# Shaping a nanobody against bacterial thioredoxin

Target, bacterial thioredoxin: MAEIVVTKENFDDEVRNYKGKVLLDLWAGWCGPCMMLAPIVEEIADEYDGEIKVGKINVDEQPELAMAFRAESIPMLVFVKDGVIQKTAVGYRPKEDILDMIGL

Starting nanobody, numbered sequentially along the chain: EVQLVESGGGLVQPGRSLTLSCAASGFTVQTNNMGWYRQAPGKQRELVAAIIFRLLMLADSVKGRFTISRDNAKNSIYLQMNSLRPEDTALYYCAAKDGPLSDFDYWGQGTQVTVSS

The two are predicted to dock like this:
């Protein structure tokens, strides 16, 4: 499954009202650790297609979402299931830690 | 000026239900993160439930028993507490934040919930 660009306009359809698991990746182009995390998140999106939806939130383009999630440090991962936040994590982490976070 | 006013607390028997209300004035609940916190005697204040943007967050200890909701028309949030237990006894606070770029933290004065067996 391709990663989804999440905006305040599509948030309800792609995240809030989505039945299933969503992994949100809050990132910015100036963020080195975010660039290191990006291929890991992409790999998860490809390998676990149908088991998790991966959404990318660019904090420079989506300041309202960044503020709402208290993205004080990026990268930030938010695990959501059926519209309910399950876990959050800040900073780079290896693939195995992300899989444990989302129960895969 | 921002005000958060909690109501609905009281003394209840274990296994019963209670609904807490929080009326906000001076800001809009629709566009802000809001939540319920509680503090039991001798313990630190802990998050019970929150609305983050348009998503819900619940503490593990209350999942399946409590729900949080928002009524934008009444500028209020609610905490529905079902299957209450003695360990839910605490002073319950409504809280709001303006986001991570703001030093604003708003708290109500709290409403007492006592679950006596």
């Amino acid at each position: 499954m391709a990663e989804i660009v999440v905006t305040k306009e599509n948030f309800d359809d792609e995240v809030r009202n989505y039945k299933g698991k969503v992994l949100l990746d809050l990132w910015a182009g100036w963020c080195g650790p975010c660039m290191m995390l990006a291929p890991i998140v992409e790999e998860i999106a490809d390998e676990y297609d149908g088991e998790i939806k991966v959404g990318k939130i660019n904090v420079d383009e989506q300041p309202e979402l960044a503020m709402a999630f208290r993205a004080e440090s990026i990268p930030m991962l938010v695990f959501v299931k059926d519209g309910v936040i399950q876990k959050t994590a800040v900073g780079y982490r290896p693939k195995e830690d992300i899989l444990d976070m989302i129960g895969l | 000026e921002v005000q958060l006013v909690e109501s609905g607390g009281g003394l209840v028997q274990p296994g019963r239900s209670l609904t807490l209300s929080c009326a906000a004035s001076g800001f809009t609940v629709q566009t802000n993160n809001m939540g319920w916190y509680r503090q039991a005697p001798g313990k630190q204040r802990e998050l019970v439930a929150a609305i983050i943007f348009r998503l819900l967050m619940l503490a593990d200890s209350v999942k399946g028993r409590f729900t949080i909701s928002r009524d934008n028309a009444k500028n209020s949030i609610y905490l529905q507490m079902n299957s209450l237990r003695p360990e839910d006894t605490a002073l319950y606070y409504c809280a709001a934040k303006d986001g991570p770029l703001s030093d604003f933290d708003y708290w109500g004065q709290g409403t007492q919930v006592t679950v006596s067996s």

All structures and outcomes here are computed predictions, and none has been tested in the laboratory.

## CDR2 positions 54 and 55, with the CDR3 loop

Round 1. What happens when the nanobody takes Leu55→Thr in CDR2 and Gly99→Phe in CDR3?

Prediction: Binding is much weaker, and the starting design remains the incumbent, the best so far. Leu55 nestles among target Phe11, Val15, Arg16, Phe69, Val80, Gly83 and Ile85, while Gly99 has no steady partner. The variant cannot be placed reliably. A small, polar threonine probably suits this largely hydrophobic pocket poorly, though the bulky Phe99 may share the blame.

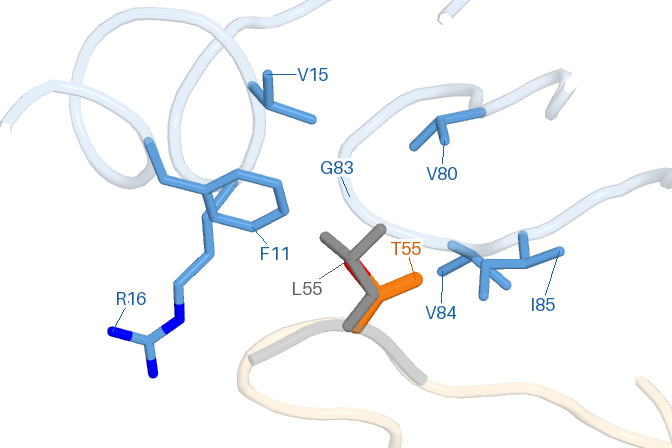
Leu55→Thr laid onto the earlier pose near target Phe11, Val15 and Ile85, with the old side chain gray, the new one orange and target residues blue. Only one of the repeated predictions is pictured each time, with dashes for its possible hydrogen bonds; only those that persist from model to model count as bonds in the text.

Round 2. How does the binder fare with Arg54→Ile and Pro100→Trp?

Prediction: It ranks far worse, with no dependable binding position. Arg54 forms a salt bridge with target Asp12, and Pro100 rests against target Met67 and Glu72. Isoleucine offers the aspartate no polar partner, and tryptophan demands far more room than proline. Either could matter.

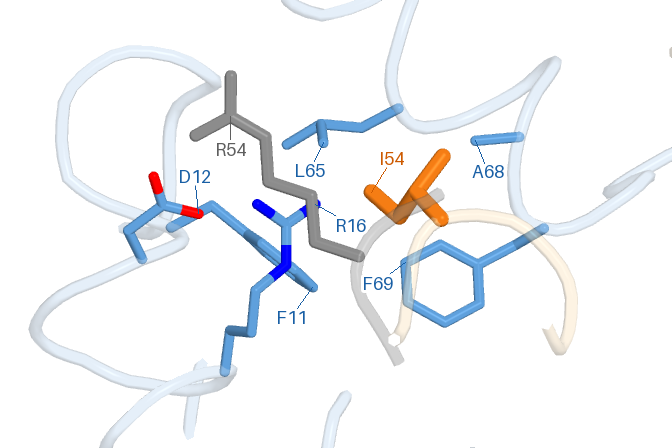
Arg54→Ile beside target Phe11, Asp12 and Arg16.

Round 3. What about Arg54→Leu, Met57→Leu, Pro100→Ala and Leu101→Met together?

Prediction: The set is very harmful and leaves the complex uncertain. Position 54 again cannot pair with target Asp12. The other changes alter residues that lie against target Ile85, Met67 and Glu72, so the loss cannot be pinned on one.

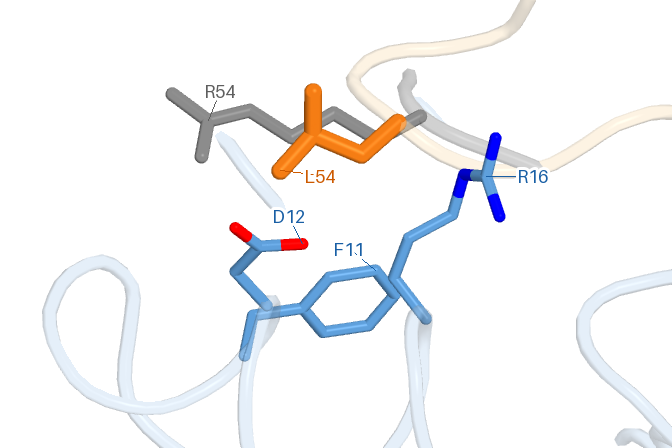
Arg54→Leu with target Phe11, Asp12 and Arg16.

Round 4. What do two tyrosines, Leu55→Tyr and Pro100→Tyr, bring?

Prediction: A far weaker binder is expected. No trustworthy pose emerges, but a rigid ring tipped with a hydroxyl may fit badly in leucine's pocket. Replacing the proline next to target Met67 could also reshape CDR3.

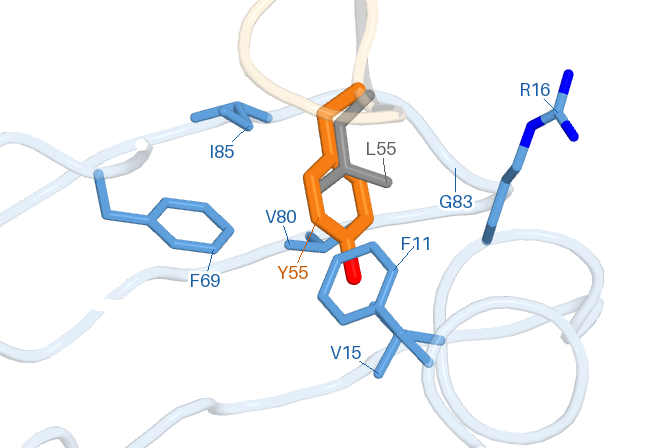
Leu55→Tyr overlaid on the earlier pose, among target Phe11, Phe69 and Val80.

Round 5. And Leu55→Phe with Gly99→Asp?

Prediction: This ranks far worse too, and its placement is unresolved. Phenylalanine is hydrophobic like leucine, so the pocket may care about shape as well, although the new charge in CDR3 is another suspect. No change has yet been kept.

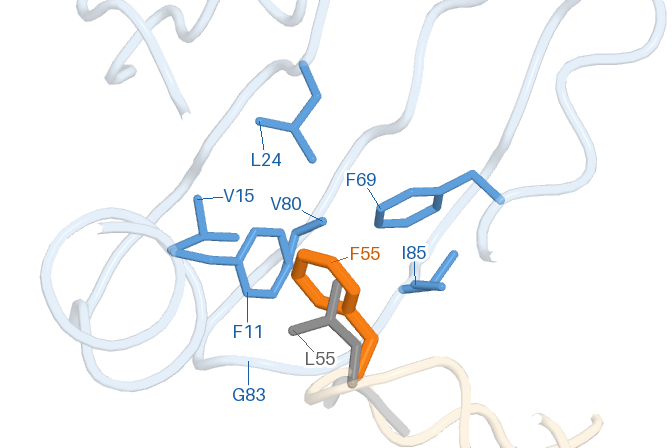
Leu55→Phe superimposed on the earlier pose, with target Val15, Leu24 and Phe69.

## CDR2 along the target's helices and strand

Round 6. Where do Phe53→Tyr in CDR2 and Asp98→Pro in CDR3 take the design?

Prediction: The modelled interface improves, and both changes enter the incumbent. Tyr53 covers the same helical patch as phenylalanine, made of target Phe11, Glu64, Leu65 and Ala68. Pro98 brushes target Met67 and Arg70, whereas aspartate had no lasting contact. Proline may steady the loop, but such similar contacts do not settle the cause.

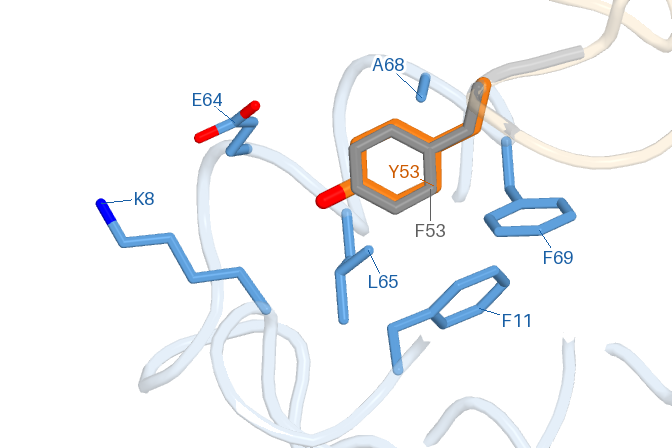
Phe53→Tyr against target Phe11, Glu64, Leu65 and Ala68.

Round 7. What follows from Tyr53→Pro and Gly99→Ser?

Prediction: Binding is far weaker, and the pair is dropped. The variant finds no convincing position. Proline removes the ring that lay across the target's helices and constrains the CDR2 backbone. Gly99 only grazed target Arg70, which makes position 53 the likelier cause, though unproven.

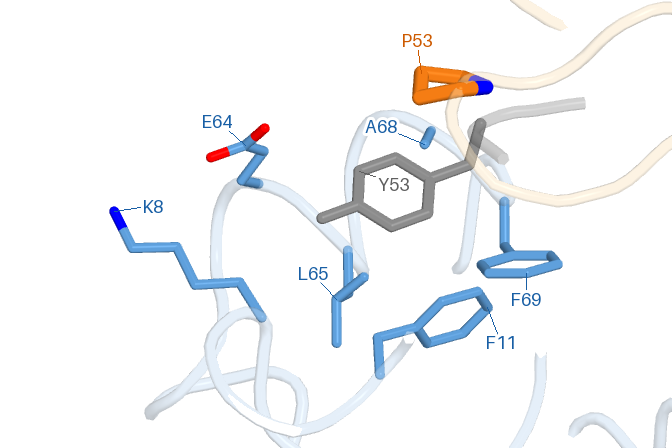
Tyr53→Pro placed on the earlier pose, near target Phe11, Leu65 and Ala68.

Round 8. How do Leu56→Asp and Leu101→Ile compare with the incumbent?

Prediction: They are harmless, ranking about the same, and are not adopted. Leu56 makes backbone-to-backbone hydrogen bonds with target Gly83 and Ile85, and Asp56 keeps the one to Ile85. A contact made through the main chain plausibly tolerates a very different side chain. Ile101 gives up only a faint touch on target Arg70.

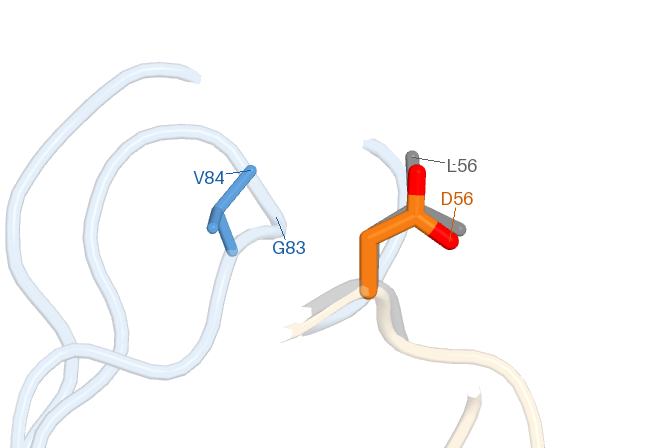
Leu56→Asp next to target Gly83 and Val84.

Round 9. What is the effect of Arg54→Thr with Gly99→Tyr?

Prediction: Binding is much stronger, and this becomes the incumbent. Arg54 had its salt bridge to target Asp12 but sat close to the target's positive Arg16. Thr54 hydrogen-bonds to Asp12, keeps the backbone bond to Arg16 and leans against that residue. Tyr99 now lies on target Glu64, Met67 and Ala68. Relief of charge repulsion and added packing could both contribute.

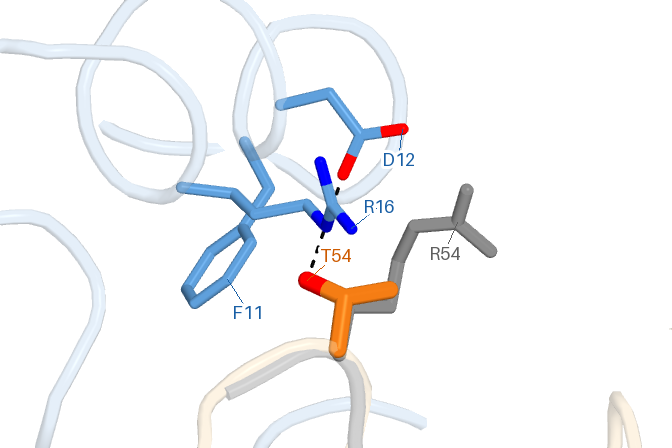
Arg54→Thr beside target Phe11, Asp12 and Arg16.

Round 10. Suppose Thr54→Arg comes with Leu56→Pro and, in CDR3, Lys97→Glu and Ser102→Gly?

Prediction: The design ranks worse and is set aside. Arg54 regains its salt bridge, Glu97 forms another with target Arg70, and Tyr53 reaches target Phe69. However, Pro56 loses the backbone bond to target Gly83 while settling against Val84, and Gly102 loses serine's light contacts. Proline's missing amide hydrogen may cost something, as may returning a positive charge near target Arg16. Extra salt bridges do not guarantee a gain.

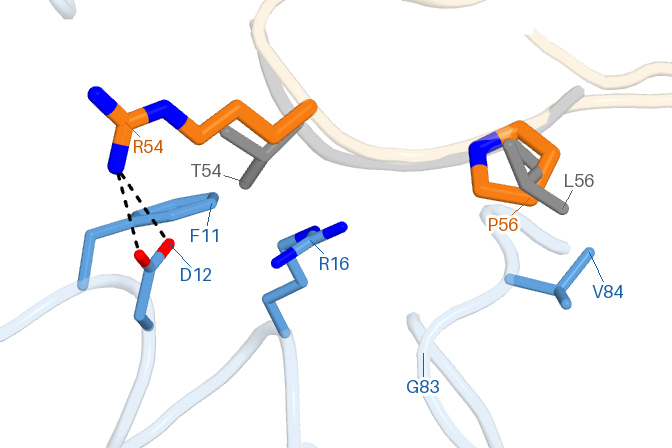
Thr54→Arg and Leu56→Pro with target Asp12, Arg16, Gly83 and Val84.

## CDR3 position 99 and the CDR2 loop

Round 11. What if Lys97→Glu is paired with Tyr99→Leu?

Prediction: The modelled interface deteriorates, so the incumbent stays. Glu97 makes a salt bridge with target Arg70, which lysine only skimmed. Leu99, though, fails to hold tyrosine's contacts with target Glu64, Met67 and Ala68. In this particular loop, the lost packing may outweigh the charge pair.

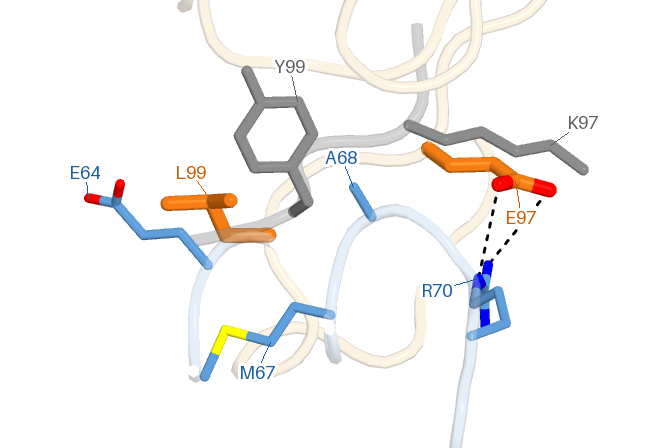
Tyr99→Leu and Lys97→Glu near target Glu64, Met67, Ala68 and Arg70.

Round 12. How do Tyr53→His, Leu55→Gly, Tyr99→His and Ser102→Asp play out?

Prediction: They are very harmful, leave no reliable pose and are discarded. Glycine has no side chain to fill Leu55's pocket, and the histidines offer the target's helices smaller, more polar rings. Ser102 had only glancing contacts. A broad loss of hydrophobic packing is a reasonable reading.

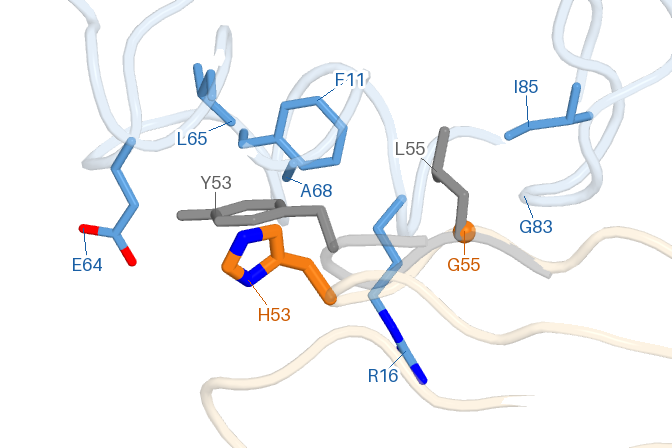
Leu55→Gly and Tyr53→His mapped onto the earlier pose, with target Phe11, Leu65 and Ile85.

Round 13. What comes of Ile52→Leu and Thr54→Val, which both preserve size?

Prediction: A much weaker binder is expected, and neither is kept. Ile52 sits against target Phe69 and Ile85, where different branching may fit less well. Valine mimics threonine's shape but lacks the hydroxyl that bonds to target Asp12. With no credible pose to inspect, both explanations stay open.

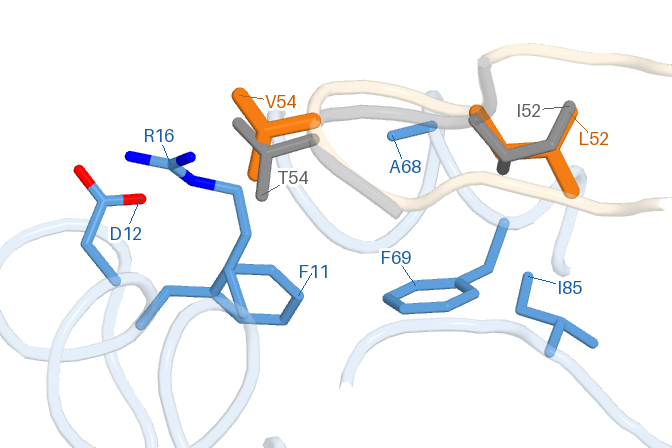
Thr54→Val and Ile52→Leu with target Asp12, Arg16, Phe69 and Ile85.

Round 14. Where does the design land with Met57→Gln, Leu58→Tyr, Tyr99→Leu and Pro100→Ser?

Prediction: It ranks better, and all four join the incumbent. Gln57 keeps methionine's contact with target Ile85, and Tyr58 just reaches target Val84. Ser100, like the proline, only grazes target Met67, but Leu101 now packs against that residue. Unlike in round 11, Leu99 holds target Glu64 and Ala68, suggesting that its worth depends on its neighbours in the loop.

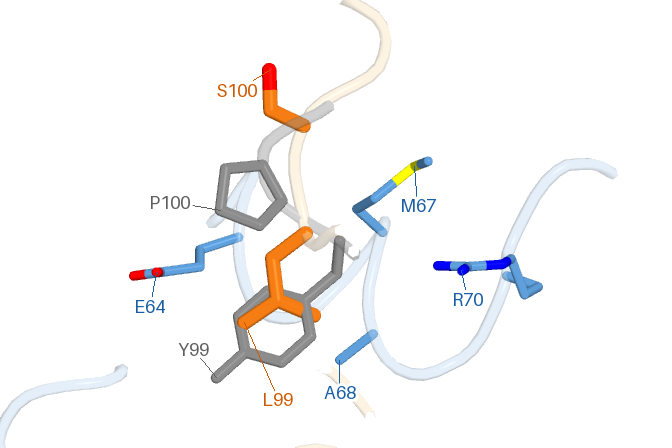
Tyr99→Leu and Pro100→Ser alongside target Glu64, Met67 and Ala68.

## CDR1, the pocket and CDR3

Round 15. What do Val29→Ile and Asn32→Tyr in CDR1 do?

Prediction: The pair is helpful and is carried forward. Neither position has a steady target contact before or after, so the contacts do not explain the gain. An effect on loop shape is possible.

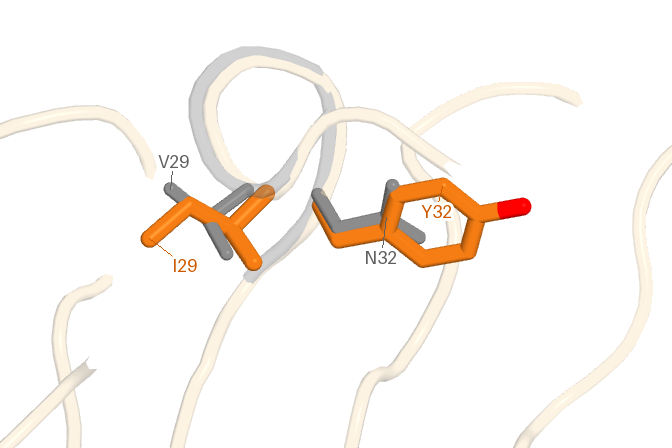
Val29→Ile and Asn32→Tyr, with no target residue near enough to draw.

Round 16. How does the incumbent respond to Leu55→Met and Leu99→Ile?

Prediction: The modelled interface deteriorates sharply, and both leucines stay. Met55 remains in the pocket but loses contact with target Val15 and Arg16, while Ile99 retains target Glu64 and Ala68. That points toward position 55, where an unbranched chain may fill the space less fully.

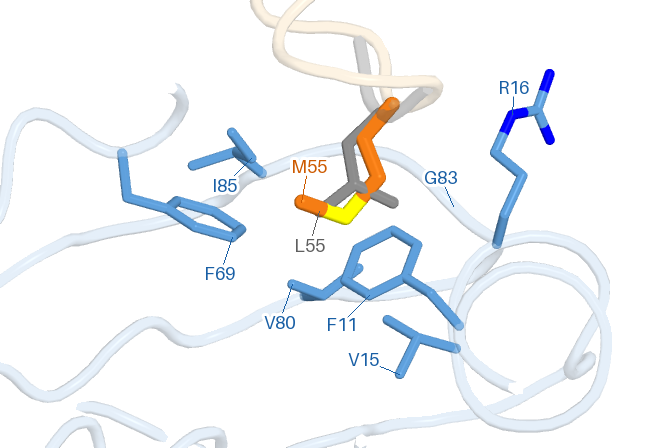
Leu55→Met among target Phe11, Val15, Arg16 and Ile85.

Round 17. What about Asn33→Ile in CDR1 with Leu101→Ile?

Prediction: Binding is far weaker, and the incumbent stands. Asn33 hydrogen-bonds to the backbone of target Ala68, whereas isoleucine merely rests there. Ile101 loosens the contact with target Met67, and Gln57 slips off target Ile85. Since Leu101→Ile was tolerated in round 8, albeit in a different loop, the missing hydrogen bond is the leading suspect.

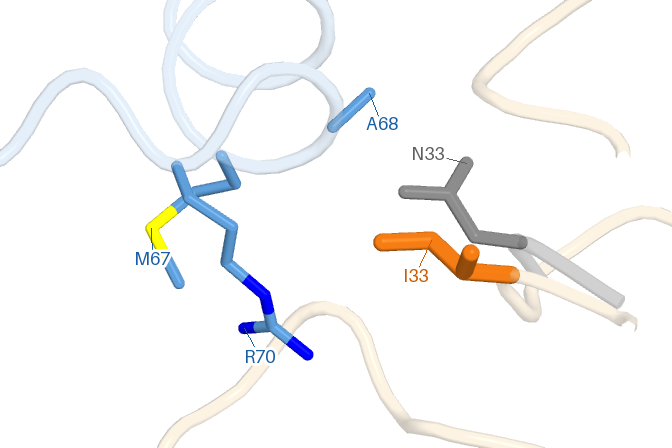
Asn33→Ile near target Met67, Ala68 and Arg70.

Round 18. What results from Thr31→Asp in CDR1 plus Lys97→Gln, Leu99→Tyr and Phe104→Pro in CDR3?

Prediction: The design ranks worse and is not retained. Tyr99 meets target Glu64 and Ala68 as leucine did, Gln97 skims target Arg70 as lysine did, and positions 31 and 104 still have no steady partner. The contacts offer no explanation.

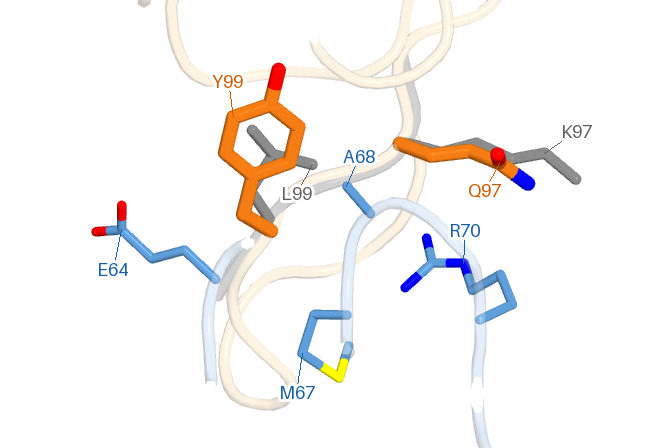
Leu99→Tyr and Lys97→Gln with target Glu64, Ala68 and Arg70.

Round 19. How do Asn33→Ser and Pro98→Glu fare?

Prediction: They give a much weaker binder and are rejected. The shorter Ser33 hardly reaches target Ala68 and loses the hydrogen bond. In the incumbent, Pro98 has a backbone hydrogen bond to target Arg70. Glu98 loses it, and the binder's Lys97 presses against that same positive arginine. Lost bonds and repulsion probably add up.

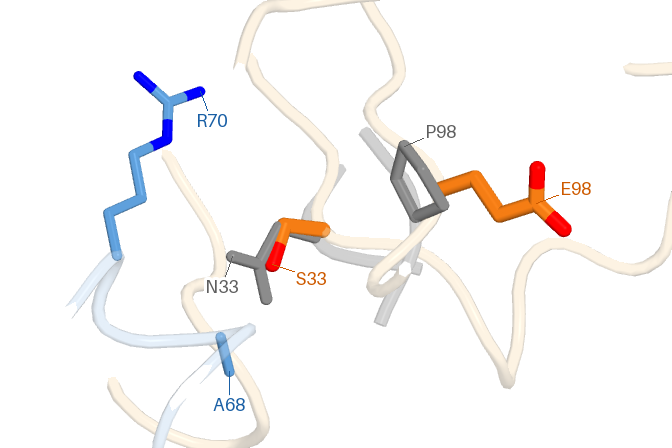
Asn33→Ser and Pro98→Glu beside target Ala68 and Arg70.

## The whole interface

The best design overall comes from round 15. It ranks far better than the start, and its interface is predicted with confidence. It carries Val29→Ile, Asn32→Tyr, Phe53→Tyr, Arg54→Thr, Met57→Gln, Leu58→Tyr, Asp98→Pro, Gly99→Leu and Pro100→Ser.

Final nanobody: EVQLVESGGGLVQPGRSLTLSCAASGFTIQTYNMGWYRQAPGKQRELVAAIIYTLLQYADSVKGRFTISRDNAKNSIYLQMNSLRPEDTALYYCAAKPLSLSDFDYWGQGTQVTVSS

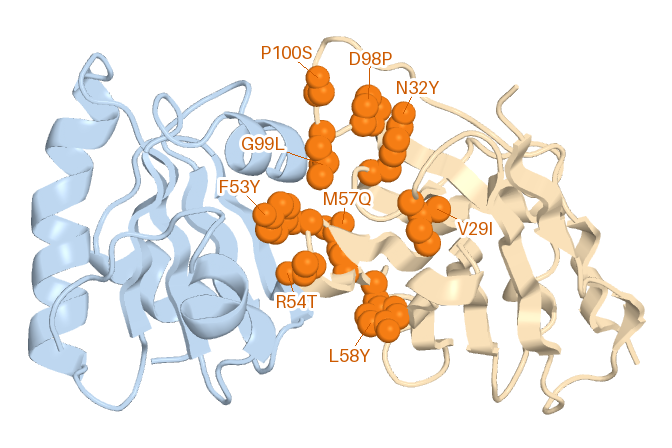
The final complex, with the target pale blue, the binder pale orange and side chains that differ from the start as orange spheres.

What does this thioredoxin want from a binder? The predictions favor an interface centred on CDR2, with leucine at 55 in the hydrophobic pocket lined by target Phe11, Val15, Phe69, Val80 and Ile85. Around it they favor isoleucine at 52, a tyrosine-like ring at 53 over the helices, and a polar partner for target Asp12 at 54, threonine in the best designs. Position 56 contributes backbone hydrogen bonds, while Gln57 and Tyr58 lie along the target's strand.

Outside CDR2, they favor Asn33 bonding to the backbone of target Ala68, Pro98 with its backbone bond to target Arg70, and hydrophobic packing from positions 99 and 101 against target Glu64, Met67 and Ala68. Leucine or tyrosine can serve at 99, depending on the surrounding loop. Ile29 and Tyr32 are favored as a pair despite having no steady contact.

The predictions argue against replacing Leu55 or Asn33, putting a purely hydrophobic residue at 54 or proline at 53, and counting on salt bridges to make up for lost packing. Every round combined changes, so these preferences are inferences, firmest where different replacements at one position tell the same story.